Target, a Roadblock/LAMTOR2 domain-containing protein: MREQMLKSILSDLNGASADIEASAIISADGLTMAALLPQEVDEDRVGAMAAAMLSLGERTARELARGGLEQVMVKGEHGYILMSHASPDAVLTVIARREAKLGLIFLDAKRAARSIAEIL

Starting design, an 89-residue minibinder: SEDFEEVLKKIKGVIELARDILNSPDLQKILDDQELIHLASLIAVFEFSKLISSYPGLTEEEKKEAKEEFREKLKEAIKEFKEERRRKQ

The target site combines a loop, A28 to L31, with a helical surface whose nonpolar middle (A48, M49, A51, A52) lies between D42, E43, D44 and R45 at one end and S55, R59 and R62 at the other. The binder meets it mainly with helices 3 and 4. All structures and binding effects here are computed rather than measured. Each design mutates the running best, initially the starting binder.

## Design 1

What do S to K at position 41 and V to T at position 45 do?

The calculation strongly disfavors them. On helix 3, S41 hydrogen-bonds to the target's D29 backbone, and V45 rests against target D44, R45 and A48. The mutant cannot be placed reliably, so neither mutation can be singled out.

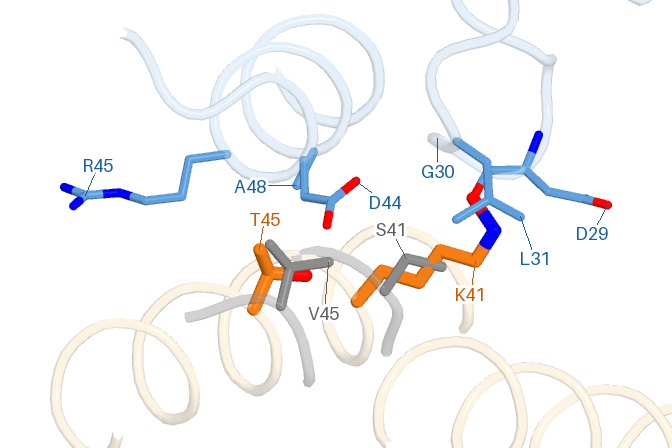
Mutations S41K and V45T near target D29, D44 and A48, with old side chains gray, new ones orange and target residues blue. Only one of the repeated predictions is pictured each time, with dashes for its possible hydrogen bonds; the text goes by what most predictions agree on, which may be fewer bonds.

## Design 2

How do E to I at position 35 and I to E at position 78 fare?

They come out far behind in the prediction, with no dependable binding geometry. Losing E35's salt bridges to target R59 and R62 may hurt, as may putting an acid where I78 meets the target's acidic D29.

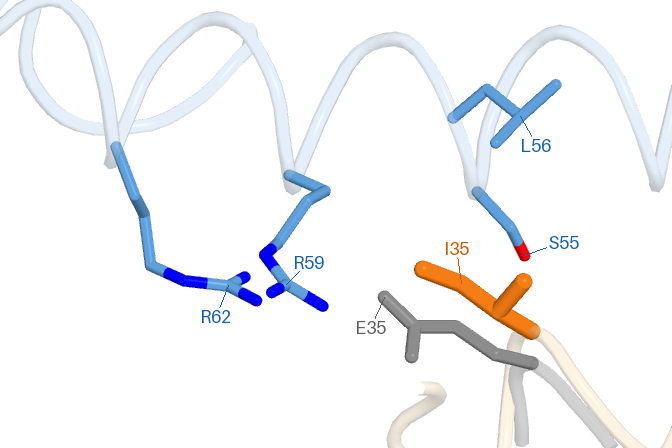
Mutation E35I beside target R59 and R62.

## Design 3

What about S to V at position 41?

It greatly outperforms the start in silico and becomes the running best. Serine's hydrogen bond gives way to light contact with target D29, G30, L31 and A48. A small nonpolar side chain probably suits this spot between loop and helix.

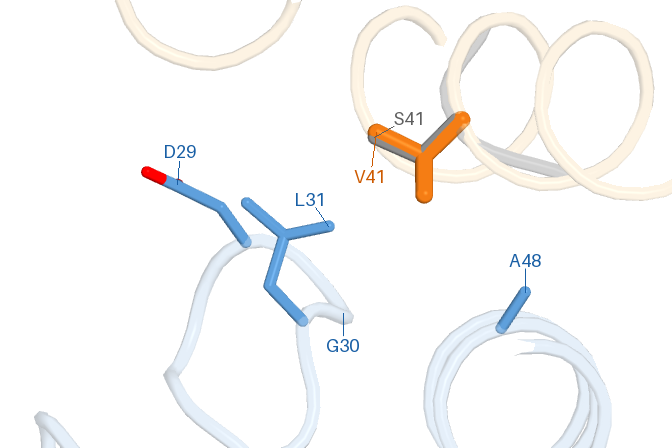
Mutation S41V among target D29, G30, L31 and A48.

## Design 4

What follows from Q to K at position 34 and V to Y at position 41?

The pair is heavily disfavored by the calculation, and no reliable pose emerges. Q34 has no lasting target contact in the running best. Tyrosine may overfill valine's space, though its effect is not isolated.

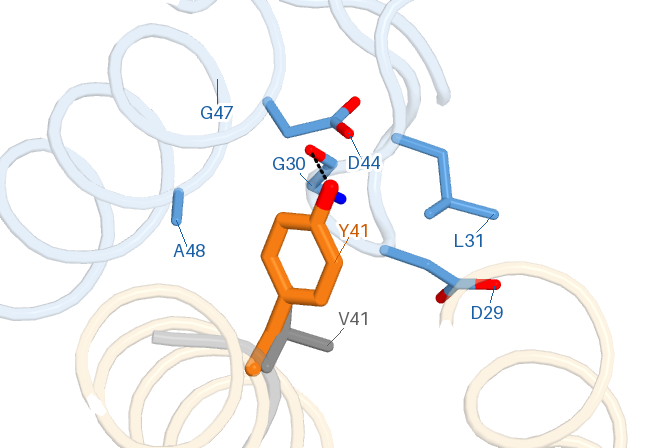
Mutation V41Y near target G30, L31 and A48.

## Design 5

How does the binder take E to D at position 35 and K to G at position 82?

It underperforms badly in silico. D35 keeps the salt bridge to target R59, but G82 loses the one to target D29, and glycine may also loosen helix 4. The binder's H38 sheds hydrogen bonds to target A51 and S55.

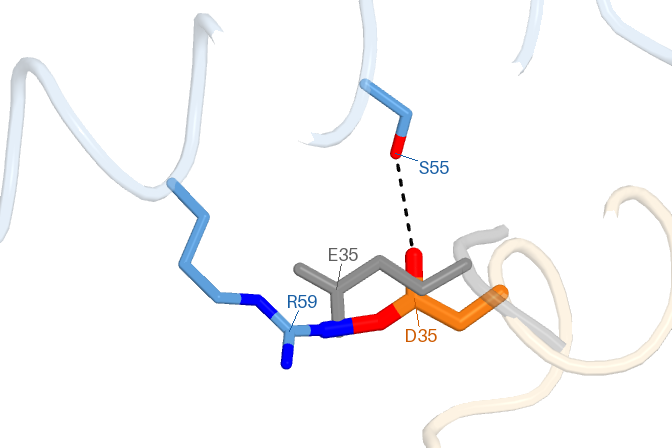
Mutation E35D beside target S55 and R59.

## Design 6

What happens with E to V at position 35 and R to Y at position 71?

The prediction puts this design far behind. Y71 lies against target L31 and hydrogen-bonds to target D44, replacing arginine's salt bridge. V35 only grazes target S55 and cannot pair with R59, a plausible cost.

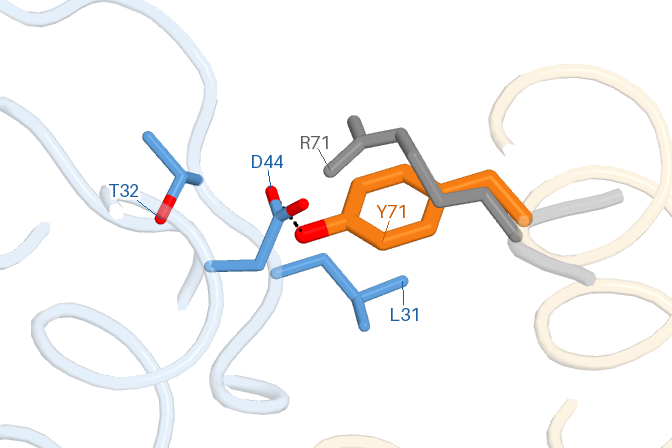
Mutation R71Y near target L31, T32 and D44.

## Design 7

What does I to Y at position 37 do?

The calculation strongly disfavors it. Either side chain sits against target D29, while the binder's Q34 gains hydrogen bonds and H38 loses its packing against target S55. The larger ring may shift helix 3.

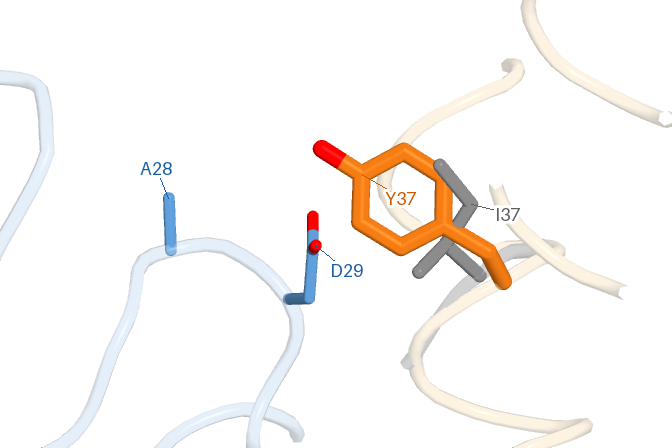
Mutation I37Y beside target A28 and D29.

## Design 8

How do H to N at position 38 and R to F at position 71 fare?

They come out ahead in the prediction, and both join V41 in the running best. Like histidine, N38 hydrogen-bonds to the target's A28 backbone and S55, and it now also contacts A52. F71 trades polar bonds to target T32 and D44 for packing against L31 and D44. Either improved fit could explain the gain.

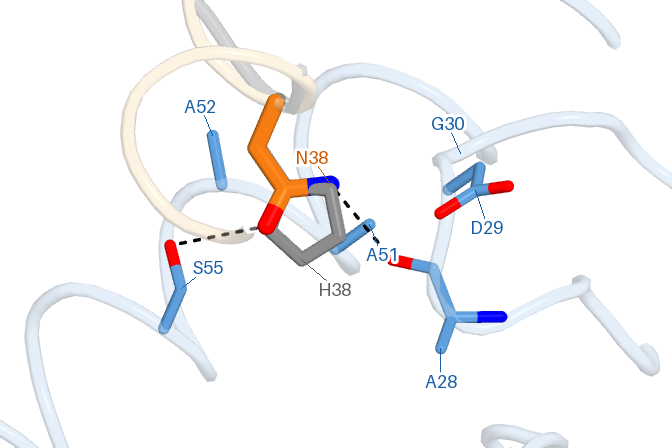
Mutation H38N among target A28, A51, A52 and S55.

## Design 9

What about V to R at position 41?

It underperforms by a wide margin in silico. Valine nestles against target G30. Arginine adds a hydrogen bond to the target's D29 backbone, but binder Q34, I37 and N38 each lose a loop contact, suggesting crowding.

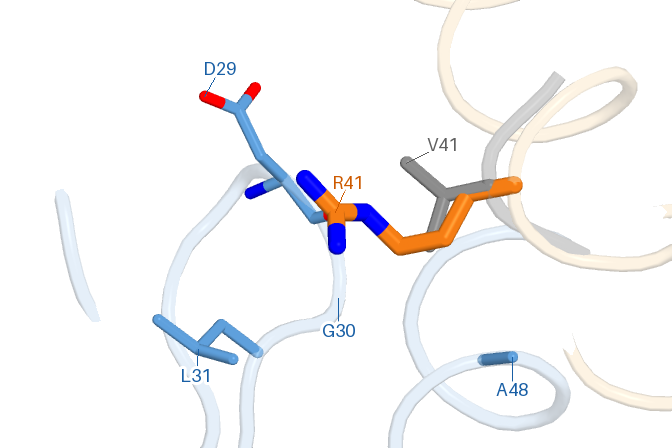
Mutation V41R near target D29, G30 and L31.

## Design 10

Does L to F at position 31 matter?

The prediction comes out about level, so leucine stays. Either residue in this binder loop merely brushes target R59, apparently leaving the ring little to gain.

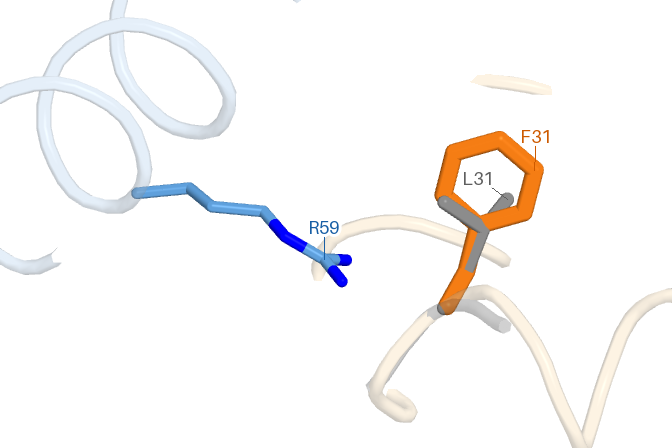
Binder mutation L31F beside target R59.

## Design 11

And L to F at position 74?

This is strongly disfavored by the calculation. L74 lightly touches target L31, whereas F74 finds no consistent partner, and the binder's I78 loses contact with target D29. The ring may disturb how helix 4 sits.

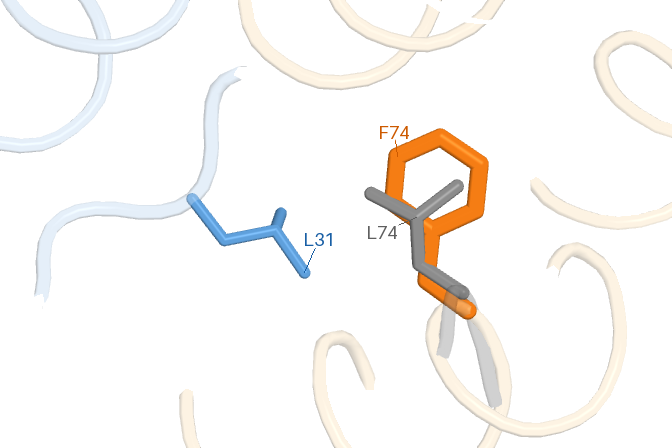
Mutation L74F beside target L31.

## Design 12

What comes of D to K at position 20 and K to R at position 75?

Together they outperform the running best in silico and are carried forward. Position 20, on helix 1, has no stable target contact either way, and R75 leans on target L31 as lysine does. The contacts do not explain the gain.

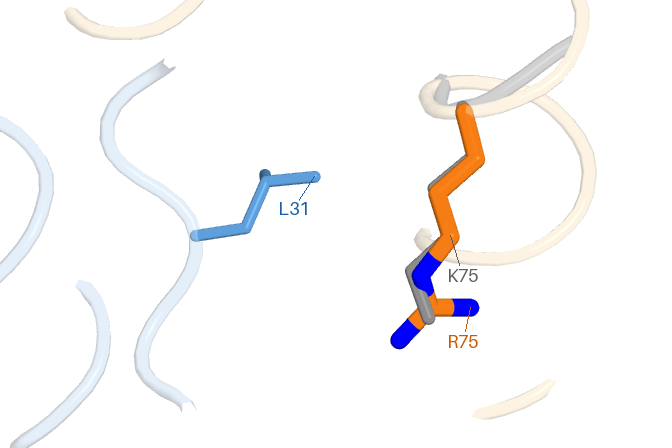
Mutation K75R beside target L31.

## Design 13

How do F to W at position 46 and S to Y at position 49 compare?

They come out behind in the prediction. W46 keeps phenylalanine's contacts with target R45 and M49. Y49 leaves serine's partner, target R45, to hydrogen-bond with D42 and D44. Extra bulk at either position may be the cost.

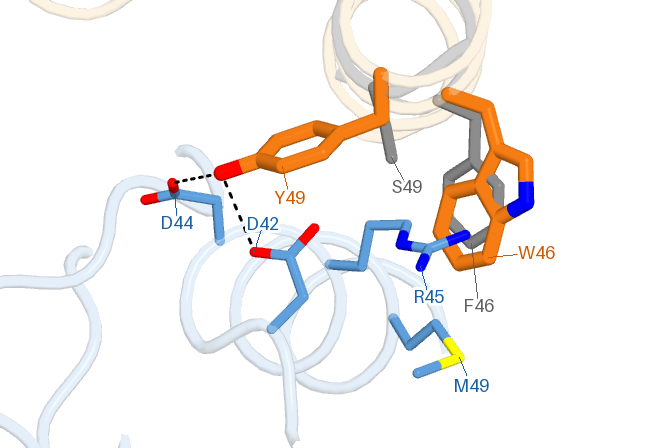
Mutations F46W and S49Y near target D42, D44, R45 and M49.

## Design 14

What do I to V at position 37 and F to A at position 46 do?

The design falls far behind in the prediction. V37 still meets target D29, but A46 no longer reaches target R45 or M49, and binder S49 loses its hydrogen bond to R45. The missing ring is the likelier cause.

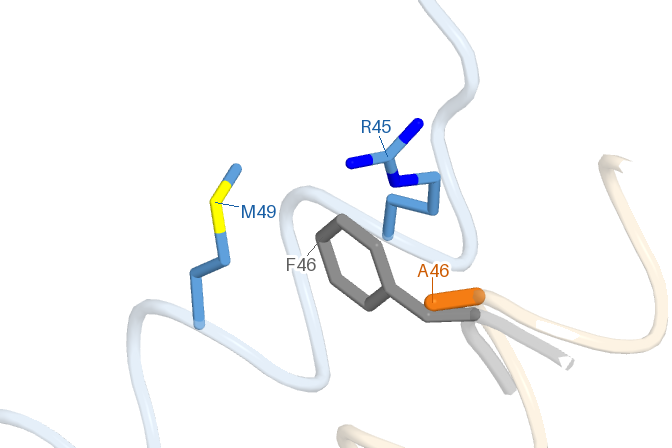
Mutation F46A beside target R45 and M49.

## Design 15

What happens when D to S at position 32 accompanies V to R at position 41?

The calculation heavily disfavors the pair. Position 32 only skims the target before and after. R41 presses on target D29 as well as G30, and binder Q34, I37 and N38 again lose loop contacts, consistent with crowding.

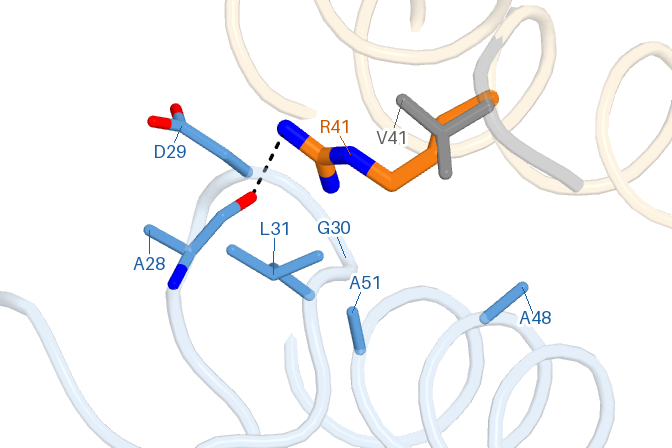
Mutation V41R among target A28, D29 and G30.

## Design 16

What does I to V at position 37 do alone?

It performs about the same in silico, and isoleucine stays. Both residues rest on target D29. This tolerance points to alanine at position 46 as the problem in design 14.

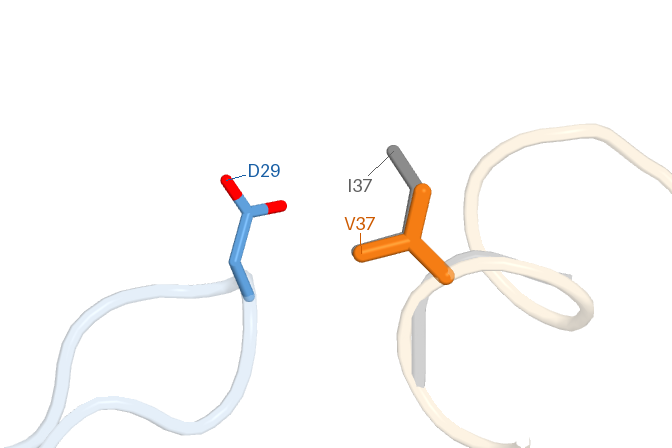
Mutation I37V beside target D29.

## Design 17

How does K to H at position 82 fare?

It underperforms in silico. Lysine's salt bridge with target D29 dwindles to a faint contact, probably because histidine is shorter and mostly uncharged.

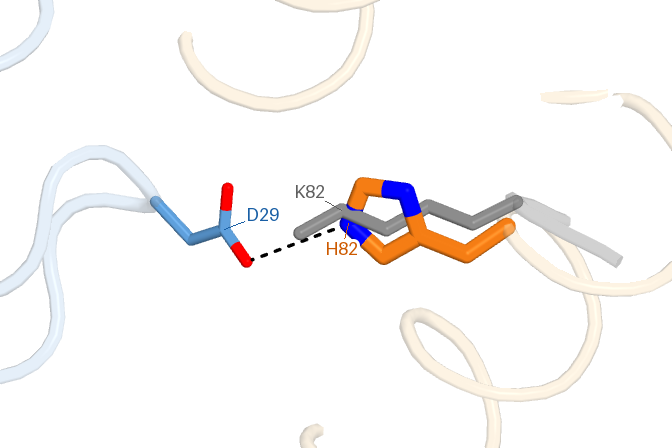
Mutation K82H beside target D29.

## The overall best

Which design leads?

Design 12 does, coming out far ahead of the start in the prediction, with a confidently modelled interface. It carries the new residues K20, N38, V41, F71 and R75.

Its sequence: SEDFEEVLKKIKGVIELARKILNSPDLQKILDDQELINLAVLIAVFEFSKLISSYPGLTEEEKKEAKEEFFEKLREAIKEFKEERRRKQ

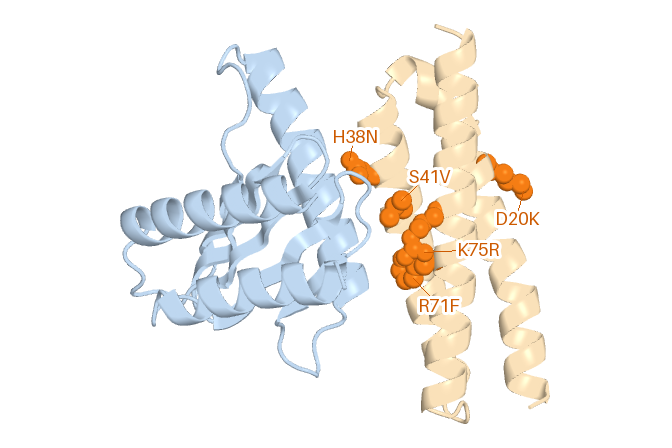
The final complex, with the target pale blue, the binder pale orange and side chains that differ from the start as orange spheres.

What does this target want from a binder?

The predictions favor a nonpolar stretch of helix 3: compact valine at 41 against target G30, L42 and V45 over target A48, and phenylalanine at 46 on target R45 and M49. Isoleucine or valine serves at 37.

Polar side chains flank this patch. Binder Q34 and N38 hydrogen-bond to the target loop, N38 also to S55, and binder S49 to target R45. E35 pairs with target R59, though it is never mutated alone. On helix 4, K82 pairs with target D29 and K67 with target E43 and D44, while F71 and R75 cover target L31. N38, F71 and R75 are supported only through paired mutations.

The predictions argue against long or bulky residues at 41, aromatic rings at 37 and 74, and giving up the ring at 46 or the salt bridge at 82.